# Changing an antibody Fv against a Leptospira TfoX family protein

The target, a TfoX family protein from Leptospira: MAINEKLLERVRKSLEGQTNVEEKKMFGGLCFMVNGKMCICIRNDEIMCRIDPETIESILSKKKARQMIHNGHLMKGFVYVNEEDIKTKKEIEYWIQLSLDYNQKSPPAKKKVKKTKIKIPTKKKSSMPHS

The starting Fv, with VH and VL each numbered sequentially: VH: QVQLVQSGAEVKKPGASVKVSCKAFGYTFTNHIMHWVRQAPGQGLEWVGWINPKRGRTNYAQKFQGRVTMTRDTSISTAYMELSRLRSDDTAVYYCARSNRGTMAFDIWGQGTMVTVSS VL: DIQMTQSPSSVSASVGDRVTIACRASESVVNSLNWYQQRPGKAPQLLIYAASNLASGVPSRFSGSGSGTDFTLTINSLQPEDFATYYCQQNFLSPLTFGGGTKLEIK

Predicted complex (target, then binder):
């Protein structure tokens, strides 16, 4: 799948104020690792931002973005923002900075970053009496 | 120890230019953004801009666009700020400050360089 | 540009007092708010980063709180060495901006 080169360059430019950024292919797109931790990814015409889960409800009440759902499970703190909602430099830098702020306090990447493997407890079937 | 040491005080006439240096000690110079902040006498702090010493990229406050140039020499771990077409209201102490890699706060400051612009 | 408004502009207090300094941003800076102390004739020094985290070596009598637009620096049990000017600073969006400062005088 071809990456959106215009969006890619906008994200690269917004990260010029960071000194430890690595780009890796992940999640069907390109992810930016800041200080060794996944921070922002580009997929299709969207950026995926890893932000503080405790701030997300307040932010989404004011900004257009959708929360990540993977295999039917809500991935708290992960949001997709469409390119159409980040047309200006200020708009994209808002999301970049939210991701950078969380990045300094987020744990190092483990299973979730590596292939988005999520342990989802299966709900028990409770249809008795026969069962 | 980690420190930033700046060049000495300067007295300039209006219309001149000044170039302030900031030498880093005790850390890897290219791993941290360098900011410049000024303070006019009796006034508060004003952000001038930053330089990323790894590739030399810069970002200036709009107020200084066209008059400020930030550079660095990585071989001697030194950042520079040059301000041209000086005016009397450019009289200030100019600080360099290192941003922390994680928090982005200014965790190390130089001692300041007084620049006086008078006719 | 995000404007930072500090209050009060100056305060006089006694050793042992609790002092509170306010900082308000013209638009949300989320948690990207830092506090600096500047003693007379000296460069600023970092006190608090990301709204509430003490910088290395800063005494526990200093604390920061707030998020979004309204922030507070608190000094519990004021000491003579706390005579200084205090600045808030947002590093959420460029240009980075500082509050006007609060001068703390010890009676």
């Amino acid at each position: 799948m071809a990456i959106n080169e215009k969006l890619l360059e906008r994200v690269r430019k917004s990260l010029e104020g960071q000194t430890n950024v690595e780009e890796k292919k992940m999640f069907g797109g390109l992810c930016f690792m800041v200080n060794g931790k996944m921070c922002i990814c580009i997929r299709n015409d969207e950026i995926m931002c890893r932000i503080d889960p405790e701030t997300i409800e307040s932010i989404l009440s004011k900004k257009k973005a959708r929360q990540m759902i993977h295999n039917g499970h809500l991935m708290k703190g992960f949001v997709y923002v469409n390119e159409e909602d980040i047309k200006t430099k200020k708009e994209i830098e808002y999301w970049i900075q939210l991701s950078l702020d969380y990045n300094q306090k987020s744990p190092p990447a483990k299973k979730k970053v590596k292939k988005t493997k999520i342990k989802i407890p299966t709900k028990k079937k409770s249809s008795m009496p026969h069962s | 120890q980690v420190q930033l040491v700046q060049s000495g005080a300067e007295v300039k006439k209006p219309g001149a230019s000044v170039k302030v240096s900031c030498k880093a000690f005790g850390y890897t110079f290219t791993n941290h953004i360098m900011h410049w902040v000024r303070q006019a006498p009796g006034q508060g702090l004003e952000w001038v801009g930053w330089i990323n010493p790894k590739r030399g990229r810069t970002n200036y406050a709009q107020k200084f666009q066209g008059r400020v140039t930030m550079t660095r020499d990585t071989s001697i771990s030194t950042a520079y700020m040059e301000l041209s077409r000086l005016r009397s209201d450019d009289t200030a102490v100019y600080y360099c400050a290192r941003s922390n890699r994680g928090t982005m706060a200014f965790d190390i400051w130089g001692q300041g360089t007084m620049v006086t612009v008078s006719s | 540009d995000i404007q930072m408004t500090q209050s009060p502009s100056s305060v006089s207090a006694s050793v042992g007092d609790r002092v509170t300094i306010a900082c308000r941003a013209s638009e949300s800076v989320v948690n990207s708010l830092n506090w600096y102390q500047q003693r007379p004739g000296k460069a600023p020094q970092l006190l608090i980063y990301a709204a509430s985290n003490l910088a290395s070596g800063v005494p526990s009598r200093f604390s920061g709180s707030g998020s979004g637009t309204d922030f507070t620096l608190t000094i519990n049990s004021l000491q003579p060495e706390d005579f200084a000017t205090y600045y808030c600073q947002q590093n959420f969006l460029s240009p980075l901006t500082f509050g006007g400062g609060t001068k703390l005088e010890i009676k």

All structures and outcomes below were predicted by computation, not measured.

## 1. VH Arg101Glu + VL Phe92Val + VL Leu93Thr

This design was predicted to bind far more weakly than the starting Fv, which remained the working design. VH Arg101 had lain against target Asn20, while VL Phe92 and Leu93 covered a target helix from Lys90 to Leu98. The variant could not be placed reliably. Shrinking both VL side chains may have cost hydrophobic packing, but the VH charge reversal could also have mattered.

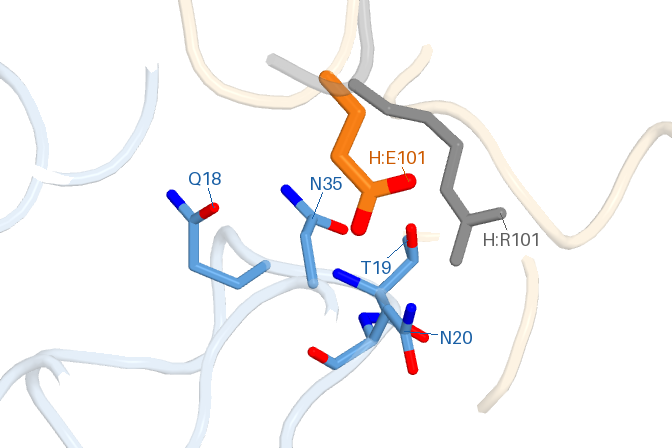
VH Arg101Glu overlaid on the earlier pose, with the old side chain gray, the new one orange, and target Gln18, Thr19, Asn20 and Asn35 blue. In every panel, a dashed line is a polar contact in that particular model; the discussion ignores those that don't recur across predictions.

## 2. VH Ile33Gln + VH Trp50Tyr + VH Gly102Trp

With these changes, the modelled Fv held the target much more loosely. VH Ile33 and Trp50 had rested on the target's Glu16–Thr19 loop, and VH Gly102 had grazed target Asn35 and Gln104. No dependable arrangement emerged, so poorer loop packing and crowding by the new tryptophan were only possible explanations.

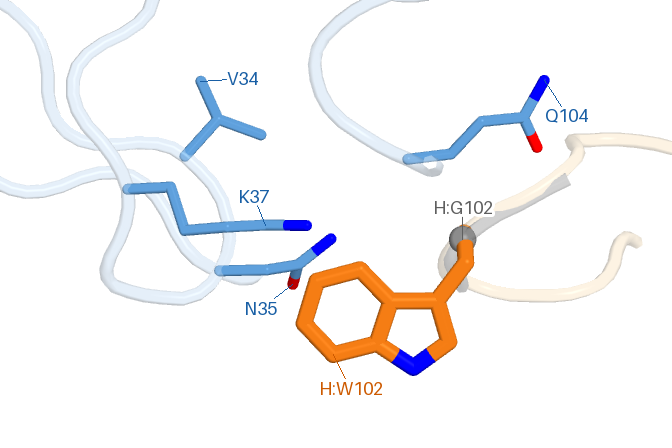
VH Gly102Trp overlaid on the earlier pose, near target Val34, Asn35, Lys37 and Gln104.

## 3. VH Asn52Thr + VH Arg101His + VL Leu93Arg

Computed affinity fell steeply. VH Asn52 had hydrogen-bonded to the backbone of target Glu16 and Gln18, which threonine might not reach. VL Leu93 had touched target Lys90, an awkward neighbour for another positive charge. The pose was too uncertain to check either idea.

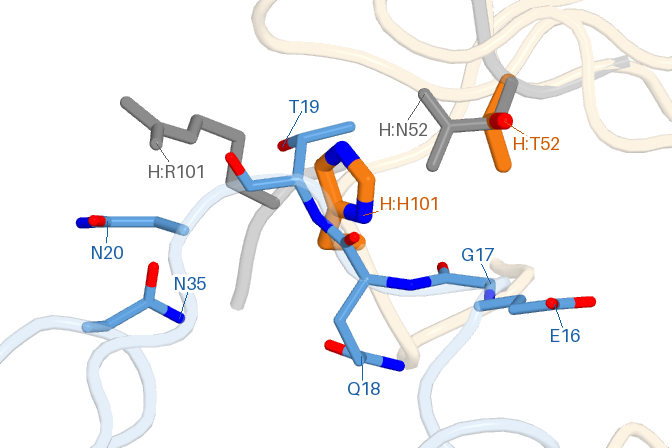
VH Arg101His + VH Asn52Thr overlaid on the earlier pose, beside target Glu16 through Asn20 and Asn35.

## 4. VH Gly102Asn

This variant was predicted to bind more strongly and became the working design. Where glycine offered no side chain, the new CDR-H3 asparagine leaned on target Gln104 and hydrogen-bonded to its backbone. VH Arg101 also gained hydrogen bonds to target Thr19. These additions apparently outweighed a lost bond between the VH Thr103 backbone and target Gln104.

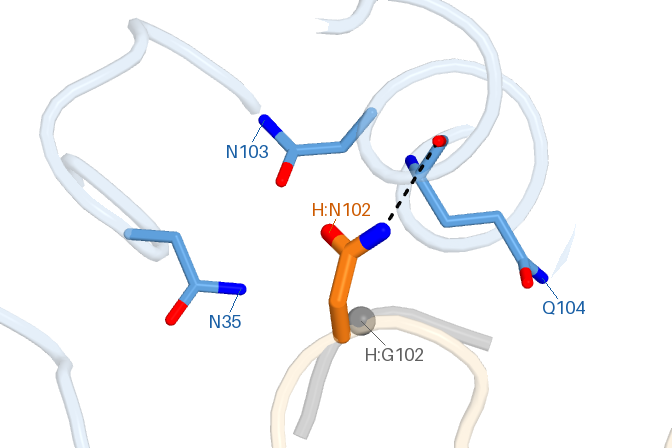
VH Gly102Asn with target Asn35, Asn103 and Gln104.

## 5. VH Trp50Thr + VH Arg101Ala + VH Thr103Ser

Once these changes were made, predicted binding was far looser. All three shortened side chains, removing the VH Trp50 ring from target Glu16 and Gly17 and the long VH Arg101 arm from target Thr19 and Asn20. VH Thr103 had only brushed target Gln104. Lost loop coverage was a plausible cause, though no trustworthy pose confirmed it.

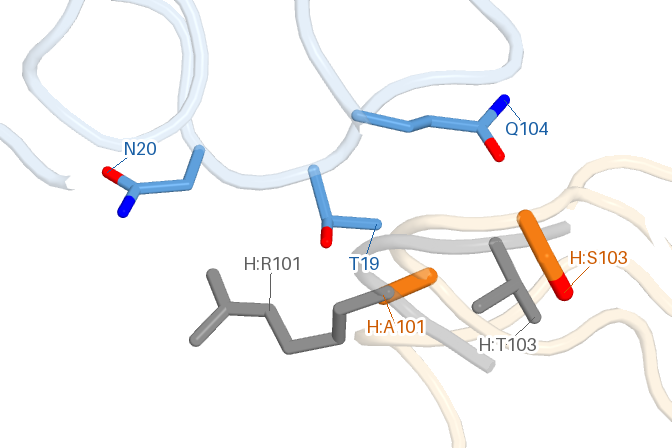
VH Arg101Ala + VH Thr103Ser with target Thr19, Asn20 and Gln104.

## 6. VH Arg101Asn

In silico, affinity was on par with the working design, which was retained. VH Asn101 gave up arginine's contacts with target Thr19 and Asn20, but its backbone still bonded to target Asn35. This suggested that the arginine side chain contributed little overall, perhaps because immobilizing and desolvating it offset its hydrogen bonds.

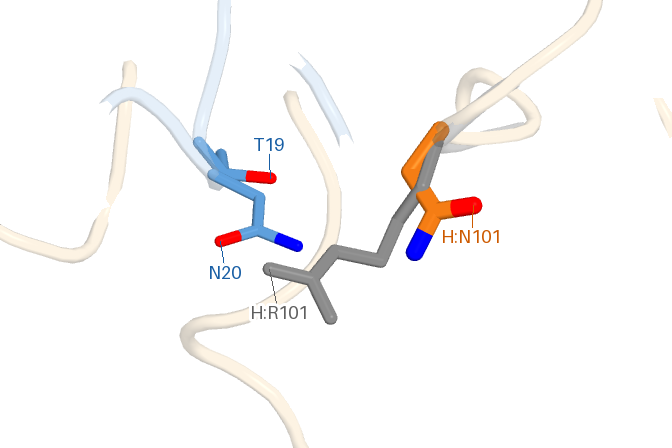
VH Arg101Asn with target Thr19 and Asn20.

## 7. VL Asn91Gly

This design was expected to bind far more weakly, and its placement was uncertain. VL Asn91 had scarcely reached target Gln97, so direct contacts did not explain the drop. Glycine may have altered how CDR-L3 behaved in this sequence background.

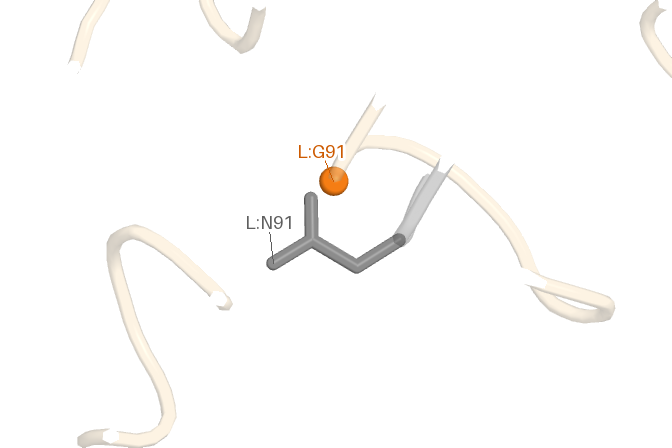
VL Asn91Gly, with no target residue close enough to draw.

## 8. VH His32Gln + VH Arg57Lys + VH Arg101Asn

With these changes, the modelled Fv bound about as before, and they were not kept. VH Gln32, like histidine, only skimmed target Thr19. VH Lys57 stayed against target Glu16 without arginine's salt bridge. VH Asn101 bonded only to target Thr19, against which VH Lys54 now settled. The losses seemed either minor or compensated.

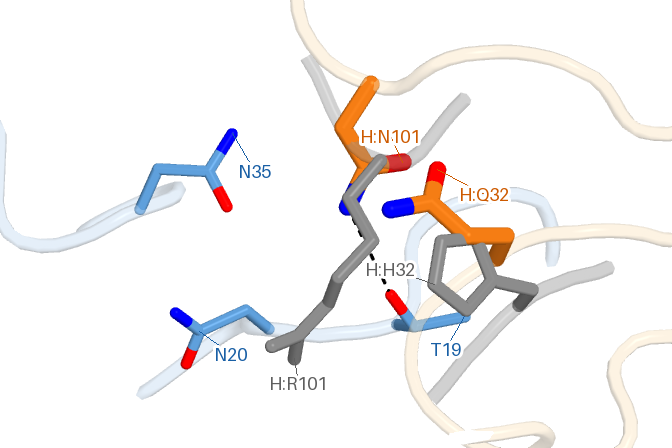
VH Arg101Asn + VH His32Gln with target Thr19, Asn20 and Asn35.

## 9. VL Phe92Ile

Predicted affinity declined sharply. The CDR-L3 phenylalanine had spanned target Tyr94, Gln97 and Leu98, and isoleucine yielded no convincing complex. Hydrophobicity alone thus appeared insufficient: this helical surface probably suited a broad, flat ring better than a shorter, branched side chain.

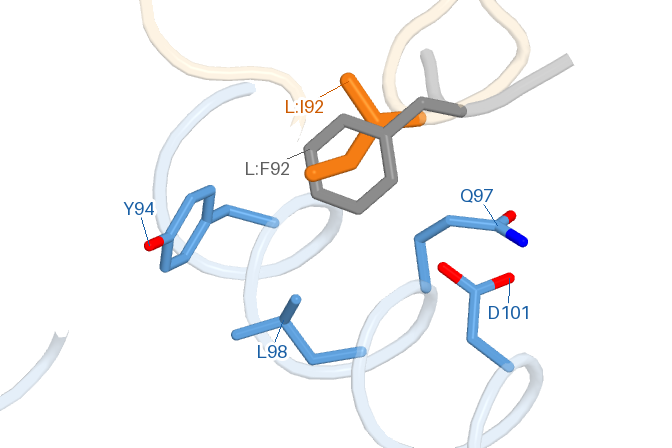
VL Phe92Ile with target Tyr94, Gln97, Leu98 and Asp101.

## 10. VH Arg57Lys + VH Arg101Asn + VH Met104Arg

This combination was predicted to bind more strongly, and all three changes were carried forward. VH Met104 had rested on target Leu100; arginine instead hydrogen-bonded to target Gln97 and formed a salt bridge with target Asp101. The VL Ser94 backbone gained a bond to target Glu93. VH Lys57 again lacked the salt bridge, and VH Asn101 kept only its backbone bond to target Asn35.

Those last two changes had appeared in design 8 without benefit, making VH Met104Arg the likeliest contributor, although it was never tested alone.

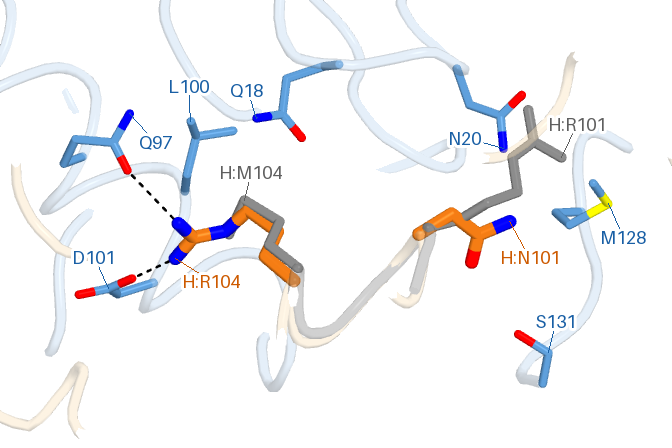
VH Arg101Asn + VH Met104Arg with target residues including Gln18, Asn20, Gln97, Leu100 and Asp101.

## 11. VH Asn52Asp + VL Ser32Gly + VL Ser94Asp

These changes left computed binding far looser, with no well-defined pose. Aspartate cannot donate hydrogen bonds as VH Asn52 could to the target loop, and glycine removed the VL Ser32 hydroxyl that had bonded to target Asp101. VL Asp94 may also have repelled target Glu93. Their individual effects could not be separated.

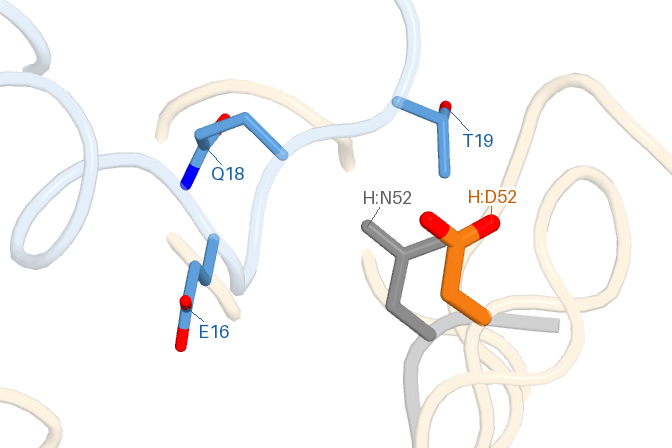
VH Asn52Asp with target Glu16, Gln18 and Thr19.

## 12. VH Lys57Arg + VL Leu93Thr + VL Ser94Val

In silico, affinity dropped far below the working design's. VH Arg57 regained its salt bridge with target Glu16, but VL Thr93 hardly met the helix where leucine had covered target Lys90 and Glu93. VL Val94 lost the backbone bond to that same glutamate. The CDR-L3 contacts seemingly mattered more than the restored charge pair.

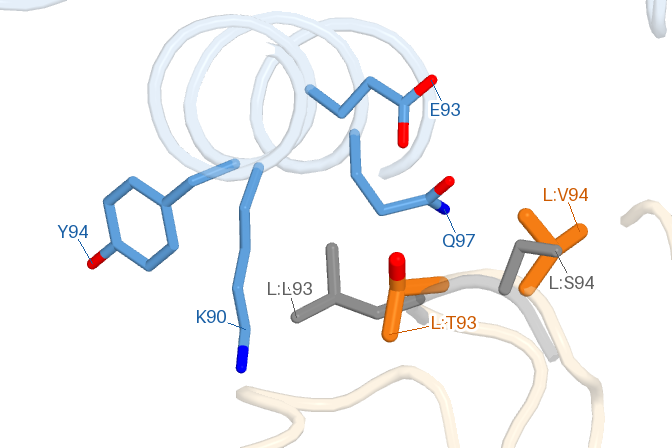
VL Leu93Thr + VL Ser94Val with target Lys90, Glu93, Tyr94 and Gln97.

## 13. VH Ile33Val + VL Val30Pro + VL Asn91Gly

This variant was predicted to bind more strongly and became the working design. VL Pro30 sat against target Leu98, which valine had by then only grazed. VH Val33 kept contact with target Gly17 but left Thr19, which gained packing from VH Lys54. VH Asn101 exchanged its bond to target Asn35 for bonds to target Gln18 and Thr19. Meanwhile, VH Arg104 lost its salt bridge, and VH Asn102 its bond to the target Gln104 backbone.

VL Gly91 remained at the edge of target Gln97. Very damaging in design 7, it was tolerated here, for reasons the contacts did not reveal. No single change could be credited with the gain.

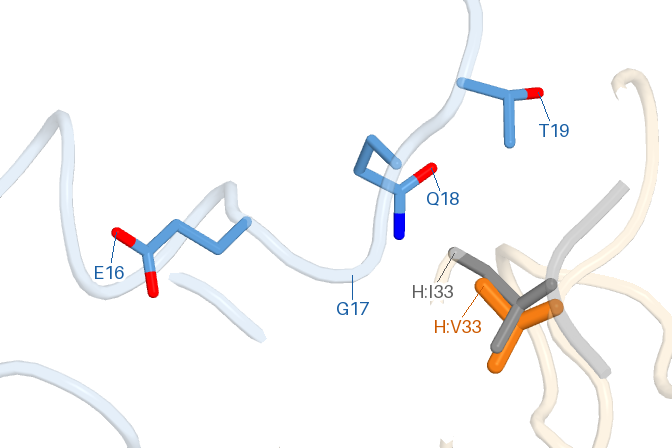
VH Ile33Val with target Glu16, Gly17, Gln18 and Thr19.

## 14. VH Asn31Thr + VH Asn52Trp + VH Asn101Lys

With these changes, predicted binding became much looser, so the working design stood. All three asparagine positions lost their hydrogen bonds to the target's Glu16–Thr19 loop. VH Lys54 also let go of target Thr19, and VH Asn102 of target Asn35. VH Trp52 lay on target Gly17 and Thr19, and VH Lys57 gained a salt bridge with target Glu16, but these apparently could not replace the polar network.

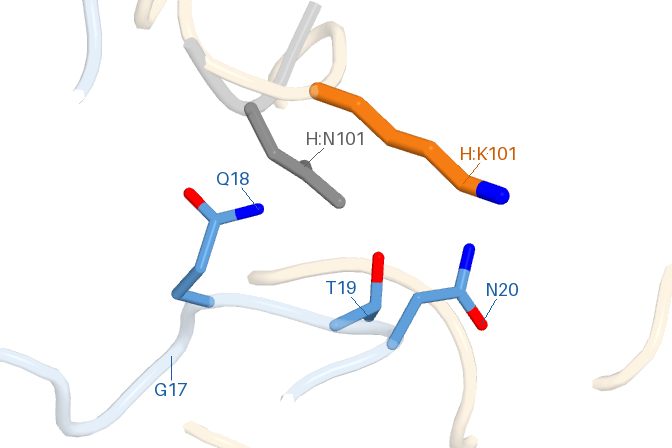
VH Asn101Lys with target Gly17, Gln18, Thr19 and Asn20.

## The final design and what the target favors

Design 13 was the best overall, with predicted binding far stronger than at the start. It carried VH Ile33Val + Arg57Lys + Arg101Asn + Gly102Asn + Met104Arg and VL Val30Pro + Asn91Gly.

Its sequence: VH: QVQLVQSGAEVKKPGASVKVSCKAFGYTFTNHVMHWVRQAPGQGLEWVGWINPKRGKTNYAQKFQGRVTMTRDTSISTAYMELSRLRSDDTAVYYCARSNNNTRAFDIWGQGTMVTVSS VL: DIQMTQSPSSVSASVGDRVTIACRASESVPNSLNWYQQRPGKAPQLLIYAASNLASGVPSRFSGSGSGTDFTLTINSLQPEDFATYYCQQGFLSPLTFGGGTKLEIK

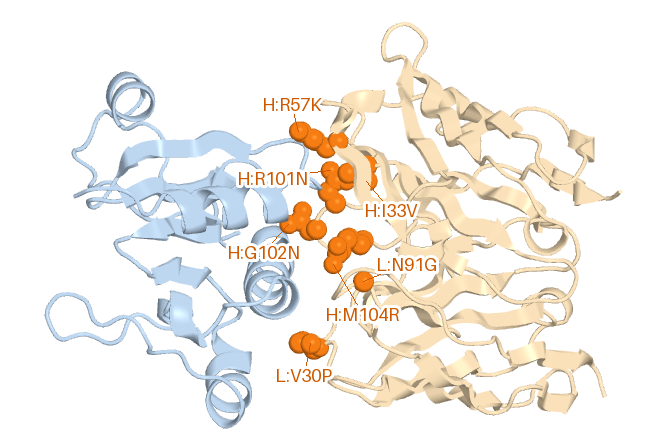
The final complex, with the target pale blue, the binder pale orange, and side chains that differ from the start as orange spheres.

On the target's Lys90–Gln104 helix, the predictions favored an aromatic ring at VL 92 and a hydrogen-bonding asparagine at VH 102, both supported by single changes. Combined changes pointed less directly to VL Leu93 and Pro30 for packing, and VL Ser32 and VH Arg104 for polar contacts.

On the target's Glu16–Thr19 loop, they favored a compact amide at VH 52 to bond with the backbone, flanked by VH Trp50 and a modest hydrophobic residue at VH 33, again on grouped evidence. VH 57 accepted arginine or lysine, and VH 101 arginine or asparagine.

The predictions argued against shrinking VL 92 or 93, replacing VH Asn52 or Trp50, and assuming that glycine at VL 91 would transfer safely between backgrounds.